# Mutating a minibinder against an RHS repeat protein

The target, an RHS repeat domain-containing protein from Gammaproteobacteria (possibly a single domain of it): AFGRIVAVDYQVHRAKGPEPFEWVTEQTVVAYAYDDLGRLVSATNAVGESEVYRYDDQHVILERQLAGGASFFWAWERAGKAARCIRHWASFSQMDTQYAWDDNGRVTVHNAD

The starting design, a 92-residue minibinder: GESLLQAAVEVFVEILEARHDDPAAQLRELERQIRRRFPDAPDEEIEAAVESIRELASGFDPGQFAILRRFLRAAPPIRSGPNAALRLRPRQ

Here is the predicted structure of the unmutated complex.
């Protein structure tokens, strides 16, 4: 079993010479950070810019914030023990999708483009 | 432009989004699409790229792959070949 993944590295074989060789990290493409509950709270690129993820106390995602400060948001309602999405929108565009759920789990989707 | 290794990540995310095949079937489809897109690529370059994707898929869920794709698009270009790989780094 793998331990918790903290990064994806782009690696190259350092030399083509006769010596035994190691792979050398040329770039860390993404680095992941987690909170004490094991939830992914950030992903950081090679130049130190991050996406940040925020959750409610039921562990559903509420916000994905981009490095520039713009965000995607989710709103949820409870259906028994489960959460189901009722709205997904962006702070930076006209993207705003709303979901209406009936008692049988059937969903109607409305886009406010 | 886009290197074979970068294309492999893009194609694999598309395969994951399109259907729920088993992992071996997904990797076979990846190889088929990469060979079609890069018909002149040496076998060892294709094999290295597929192996990188297999390793990533063994440690990732689809959401982490989607983050990787976005970050590769914004990152400095990476190269392909039997001497280049994307590797998972676990916590020590």
């Amino acid at each position: 079993a793998f331990g918790r993944i903290v990064a994806v590295d782009y690696q190259v074989h350092r030399a083509k010479g006769p010596e035994p060789f190691e792979w050398v990290t040329e770039q860390t493409v993404v680095a992941y950070a987690y909170d004490d509950l094991g939830r992914l709270v950030s992903a950081t690129n090679a130049v130190g810019e991050s996406e940040v993820y925020r959750y409610d106390d039921q562990h559903v995602i509420l916000e994905r914030q981009l490095a520039g400060g713009a965000s995607f948001f989710w709103a949820w309602e409870r259906a028994g023990k489960a959460a189901r999405c009722i709205r997904h929108w962006a702070s930076f565009s006209q993207m705003d999708t709303q979901y209406a759920w009936d008692d049988n789990g059937r969903v109607t989707v409305h886009n406010a483009d | 432009g886009e290197s074979l290794l970068q294309a492999a990540v893009e194609v694999f995310v598309e395969i994951l989004e399109a259907r729920h095949d088993d992992p071996a079937a997904q990797l076979r489809e990846l190889e088929r699409q990469i060979r079609r897109r890069f018909p002149d690529a040496p076998d060892e370059e294709i094999e290295a790229a597929v192996e990188s994707i297999r390793e990533l898929a063994s440690g990732f869920d689809p959401g982490q792959f989607a983050i990787l794709r976005r970050f590769l698009r914004a990152a400095p270009p990476i190269r392909s070949g039997p001497n280049a790989a994307l590797r998972l780094r676990p916590r020590q």

The site lay mostly on the target's β-strands. Binder residues 85 to 89 formed a strand that paired with target V6 to Q11, while binder helix 4 and nearby loops covered a patch including target V8, V29, Y32 and Y53, with E51 at its edge.

All structures and binding changes described here were predicted by computation, not observed in experiments. Each trial mutated the binder and was compared with the reference, the best design up to that point.

## Trial 1: R70K and P76D

R70K with P76D scored below the reference, which was the starting design. In binder helix 4, lysine kept the salt bridge to target E51 but lost arginine's packing against target R64, while remaining near that positive charge. Binder loop residue 76 lost its glancing contact with target Q27. Either loss could have mattered.

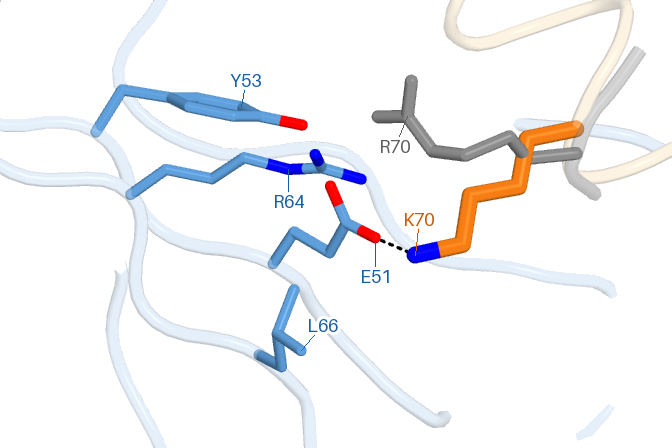
R70K near target E51, Y53 and R64, with the old side chain in gray, the new one in orange and target residues in blue. Each close-up shows one of several predicted models, with close polar atoms joined by dashes; a bond that most other predictions lack is treated as absent in the text.

## Trial 2: L68I and R70K

L68I and R70K were predicted to impair binding. Binder L68 had reached from helix 4 to target V8 and V29, whereas the β-branched isoleucine reached only V8. Binder Q64 and I67 also lost contacts with target Y32. K70 again lacked the packing against target R64, and its presence in both setbacks suggested that charge alone did not replace arginine.

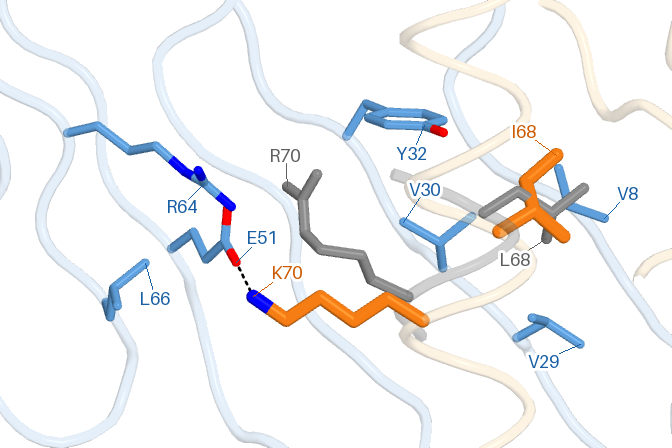
R70K and L68I with target V8, V29, E51 and R64.

## Trial 3: I67R and N83G

I67R and N83G left predicted binding about the same, and the starting design remained the reference. In helix 4, binder I67 had rested against target Y32 and Y53; arginine only grazed target E51, Y53 and R64. Glycine at binder loop position 83 lost the packing against target H13 but kept the backbone hydrogen bond, which needs no side chain.

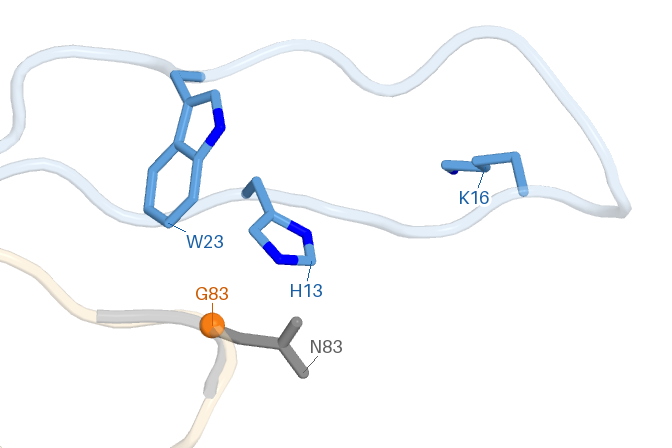
N83G with target H13, K16 and W23.

## Trial 4: A85R and L88A

A85R with L88A scored above the reference, and both mutations were carried forward. In the binder strand, arginine preserved alanine's backbone pairing with target Q11 and its contact with target W23. Its long, polar side chain also lay along Q11 and made a further hydrogen bond to it. Binder A88 still touched target I5 despite being smaller. The added contacts offered a plausible explanation, but neither mutation was tested alone.

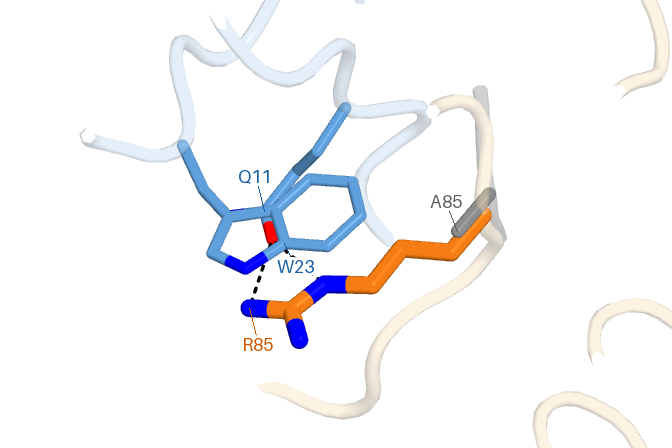
A85R with target Q11 and W23.

## Trial 5: F60L and I78L

F60L and I78L were predicted to improve binding, and this design became the reference. Both binder loop residues kept their partners: target I5, V8 and Y32 for L60, and target Y10 for L78. Elsewhere, binder L5 and A84 gained contact with target Y10, and binder I67 with target A43, although binder R89 lost its packing against target V6. The leucines may have let neighboring residues settle more closely onto the sheet.

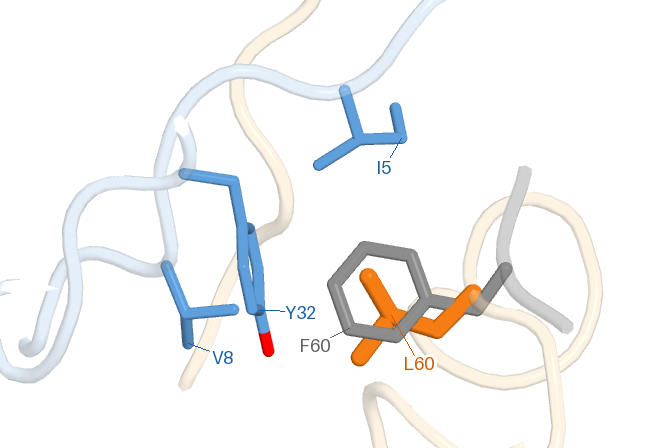
F60L with target I5, V8 and Y32.

## Trial 6: L56Y and F71M

The design carrying L56Y and F71M scored below the reference. In binder helix 3, L56 had touched target V8, but tyrosine found no lasting partner, and binder L60 lost V8 too. In helix 4, methionine kept phenylalanine's contacts with target V30, A43, N45 and E51, losing only T44. The bulky tyrosine may have disturbed the packing around V8, although its effect was not isolated.

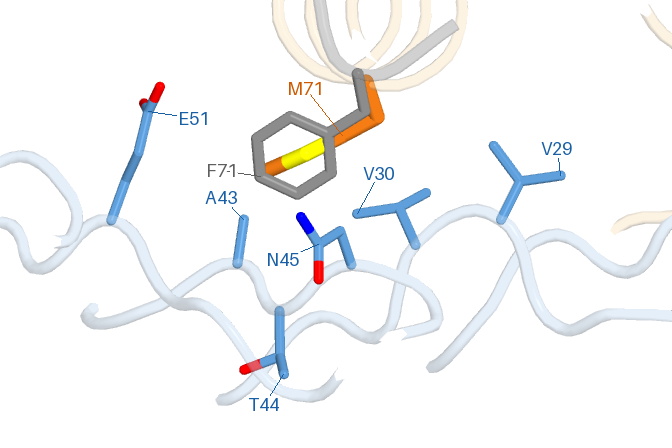
F71M with target V30, A43, T44, N45 and E51.

## Trial 7: Q64E and L78M

Q64E with L78M scored about level with the reference and was not kept. In binder helix 4, glutamate retained glutamine's hydrogen bonds to target Y32 and Y34 and added a salt bridge to target R4. Binder M78 lay against target Y10, as leucine had. The new ion pair brought no evident gain, perhaps because charged groups give up favorable contacts with water when they pair.

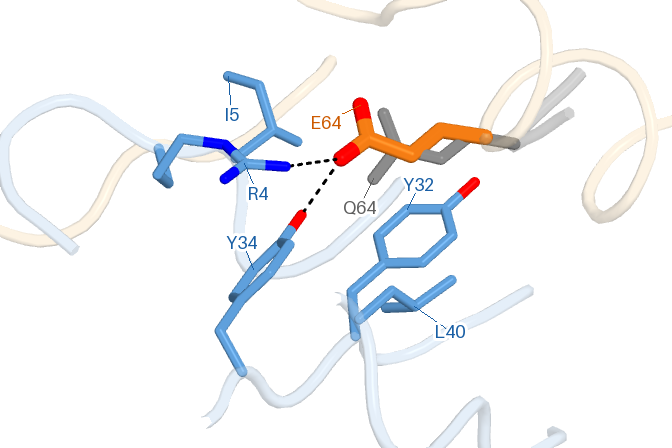
Q64E with target R4, Y32 and Y34.

## Trial 8: F71I and L78I

Predicted binding hardly moved with F71I and L78I. Binder I71 kept target V30 and N45 and gained V29, but no longer reached A43, T44 or E51. Binder position 78 returned to its original isoleucine, still against target Y10. The tolerated reversal hinted that F60L had mattered more in trial 5, though the accompanying mutation left this uncertain.

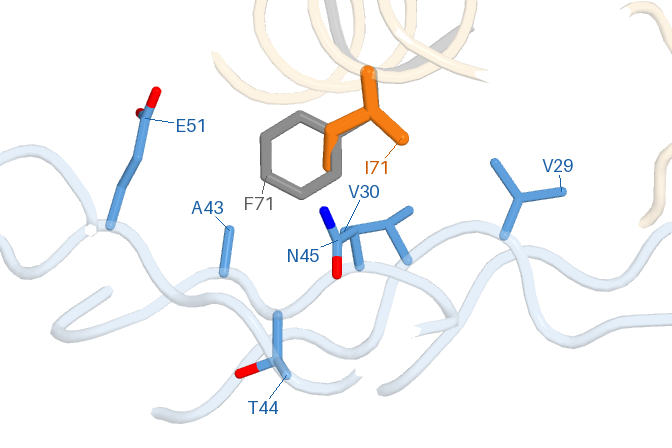
F71I with target V29, V30, A43 and N45.

## Trial 9: L72P and R91L

L72P and R91L were predicted to impair binding. Proline removed the contact between binder 72 and target V29, and binder L68 shifted from target V29 to V30. Near the binder's C-terminus, L91 kept the backbone bond to target R4 and the packing against V6 while removing a like-charge pairing with R4. Proline was the likelier cause, since it lacks the amide hydrogen that helix 4 would use for hydrogen bonding.

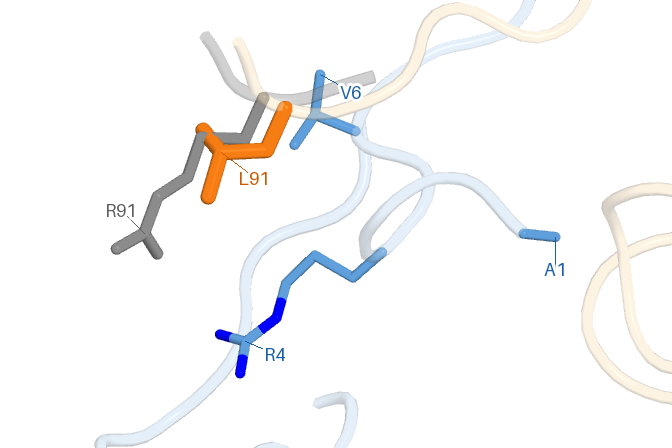
R91L with target A1, R4 and V6.

## Trial 10: Q64V and R70Y

Q64V with R70Y scored below the reference. Binder V64 still touched target Y32, but the hydrogen bonds to Y32 and Y34 were gone. Binder Y70 lay against target R64 and could not form the salt bridge to E51. Binder L60 and I67 also lost contact with target Y32. Removing these polar links may have loosened the seating of helix 4.

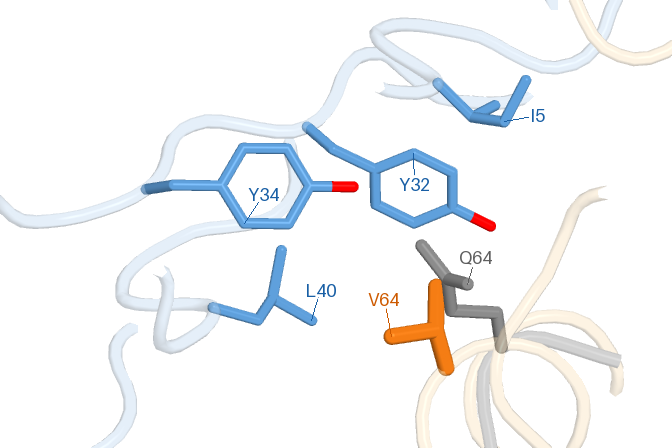
Q64V with target I5, Y32 and Y34.

## Trial 11: N83R and R91E

N83R and R91E made little difference to predicted binding. Binder R83 reproduced asparagine's backbone bond and packing with target H13. Binder E91 turned a like-charge pairing with target R4 into a salt bridge, while binder L60 lost contact with target Y32. As in trial 7, an acid paired with R4 gave no clear benefit.

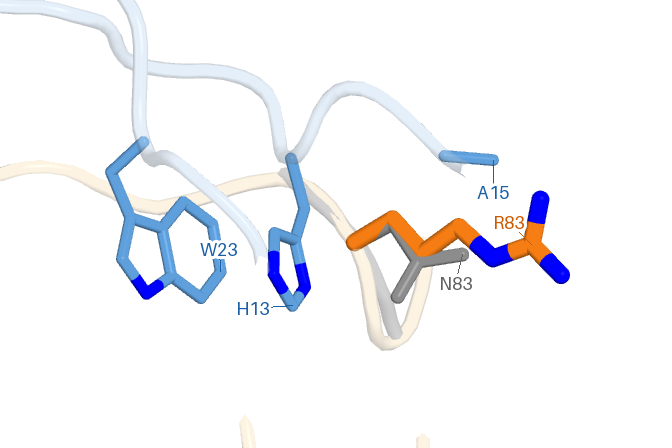
N83R with target H13, A15 and W23.

## Trial 12: I67M and R79A

The pairing of I67M and R79A scored below the reference. Binder M67 kept target Y32 and Y53 but exchanged A43 for L40, and binder L60 lost target Y32. In the binder loop, A79 retained the backbone hydrogen bond to target Y10. These modest contact changes did not clearly explain the decline.

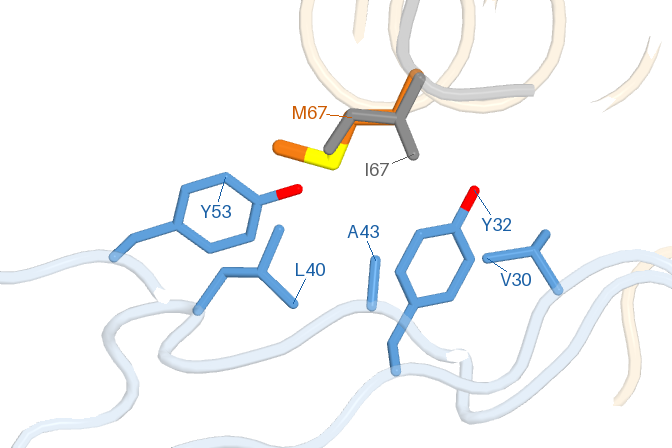
I67M with target Y32, L40, A43 and Y53.

## Trial 13: L78F and R87L

L78F with R87L scored roughly the same as the reference. The larger ring at binder 78 extended beyond target Y10 to Q27 and V29, although binder A84 lost Y10. In the binder strand, L87 kept arginine's backbone pairing with target D9 and its packing against Q11. Covering more surface did not, in this pair, improve the prediction.

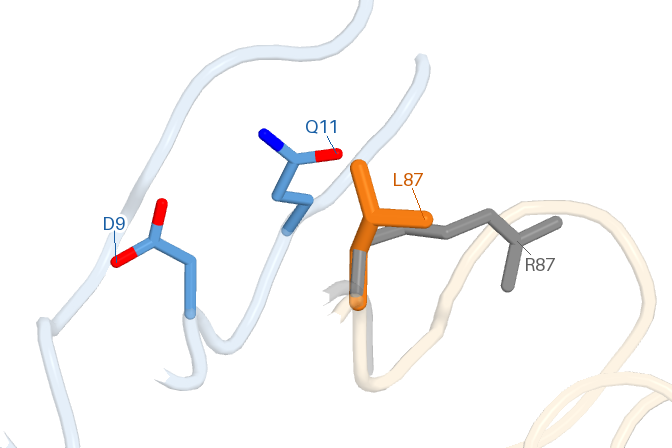
R87L with target D9 and Q11.

## Trial 14: F71S and P82E

F71S and P82E left predicted binding essentially unchanged. Serine at binder 71 touched target V29, V30 and N45, much as isoleucine had, and gave up A43, T44 and E51. Binder loop residue E82 only brushed target H13 and W23, while binder N83 gained a hydrogen bond to the backbone of H13. Despite its broad footprint, the phenylalanine appeared replaceable.

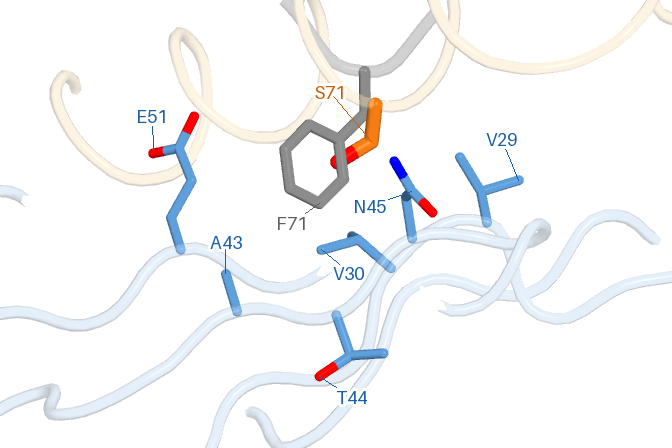
F71S with target V29, V30, A43 and N45.

## Trial 15: R85I and R91A

R85I together with R91A scored on a par with the reference. Binder I85 kept the backbone pairing with target Q11 and the contact with W23, but lost the extra hydrogen bond to Q11. Binder A91 kept its backbone bond to target R4, shedding both the charge repulsion and the contact with target V6. Either the effects offset each other, or that extra bond had mattered less in trial 4 than it seemed.

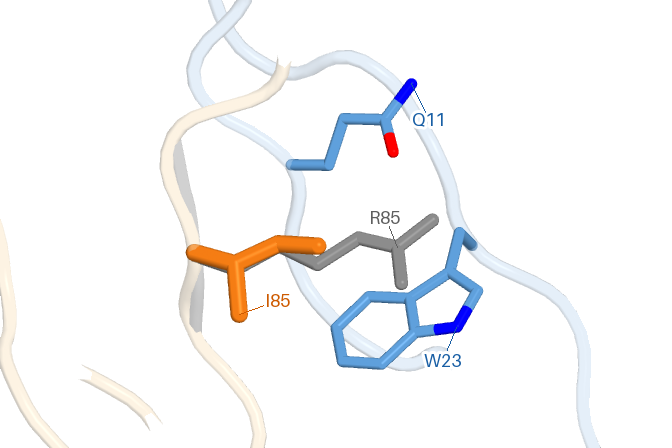
R85I with target Q11 and W23.

## Trial 16: L5Y and L78A

With L5Y and L78A, predicted binding stayed near that of the reference. Binder residues 5, in helix 1, and 78 both stopped packing against target Y10. However, binder A78 made a backbone hydrogen bond to Y10, binder P77 came to rest against it, and binder A75 made a backbone bond to target Q27. The loop seemed able to compensate by rearranging.

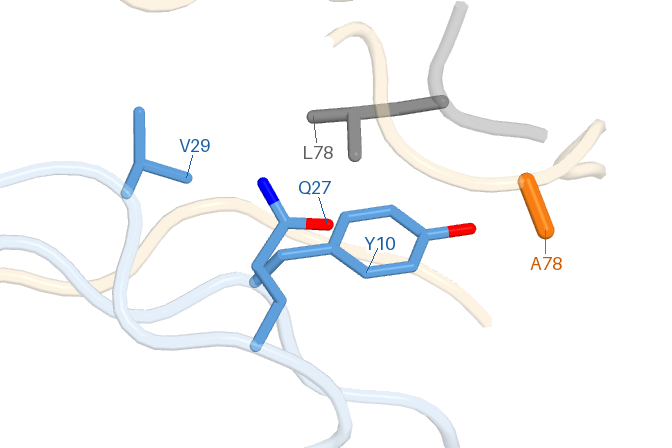
L78A with target Y10, Q27 and V29.

## Trial 17: L56G and R79E

L56G and R79E produced no clear change in predicted binding. Binder G56 lost the contact with target V8, and binder E79 kept its backbone bond to target Y10 despite the reversed charge. Unlike in trial 6, binder L60 stayed on V8. This suggested that any harm from tyrosine at 56 had come from its bulk more than from the missing leucine.

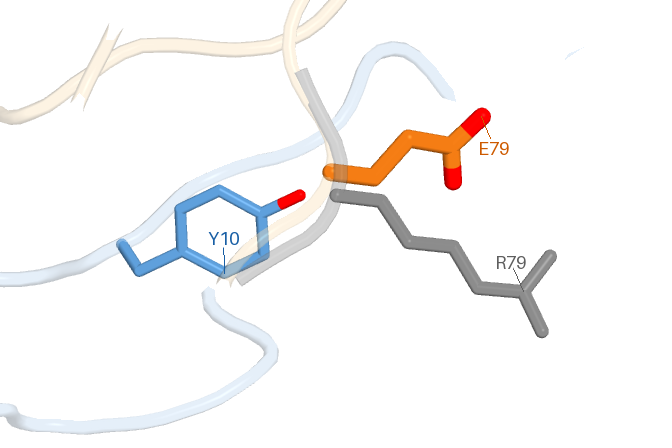
R79E with target Y10.

## Trial 18: I67V and L86K

I67V with L86K scored far below the reference. The shorter binder V67 kept target Y32 but lost A43 and Y53. In the binder strand, L86 had nestled against target V8 and Y10, whereas lysine only skimmed V8 and D9. Since even arginine had been tolerated at 67 in trial 3, a charge at the hydrophobic position 86 was the likelier main cause, though this was not tested separately.

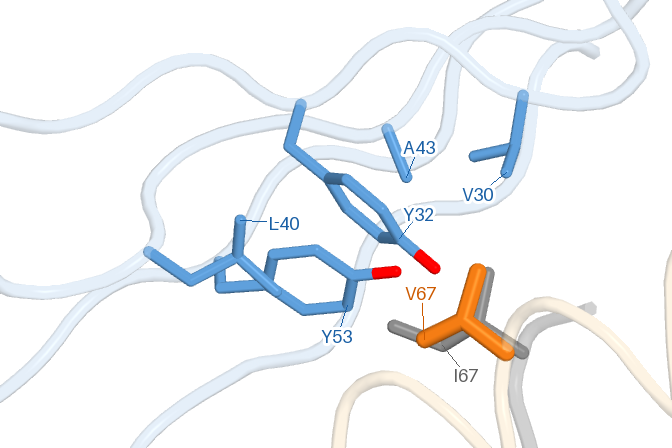
I67V with target Y32, A43 and Y53.

## The final design

The best design came from trial 5, carried F60L, I78L, A85R and L88A, and scored far above the start, with a confidently predicted interface.

Its sequence: GESLLQAAVEVFVEILEARHDDPAAQLRELERQIRRRFPDAPDEEIEAAVESIRELASGLDPGQFAILRRFLRAAPPLRSGPNARLRARPRQ

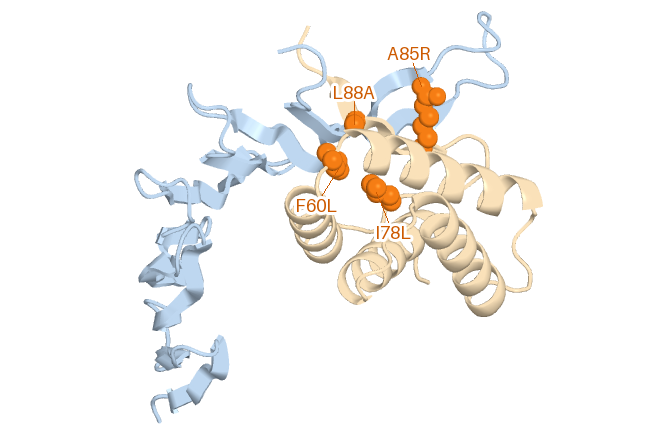
The final complex, with the target in pale blue, the binder in pale orange and side chains that differ from the start as orange spheres.

## What this target wants from a binder

The predictions favored a binder strand paired with the target's V6 to Q11 edge, extended by backbone bonds to target R4 and H13. Beside it, they favored hydrophobic side chains: binder L86 against target V8 and Y10, L60 against I5, V8 and Y32, and L68 and L72 against V29. The small A88 sufficed beside target I5.

In helix 4, the preferred pattern had isoleucine at binder 67, glutamine or glutamate at 64 to hydrogen-bond with target Y32 and Y34, and arginine at 70 to reach both target E51 and R64. Binder positions 71, 78, 79, 83, 85, 87 and 91 each accepted quite different side chains in at least one trial, and added salt bridges to target R4 brought no clear gain.

Because mutations came in pairs, the warnings remain inferences. The predictions argued most strongly against lysine at binder 86 combined with valine at 67, and also against proline at 72, tyrosine at 56, and the loss of R70 or of the hydrogen bonds at 64.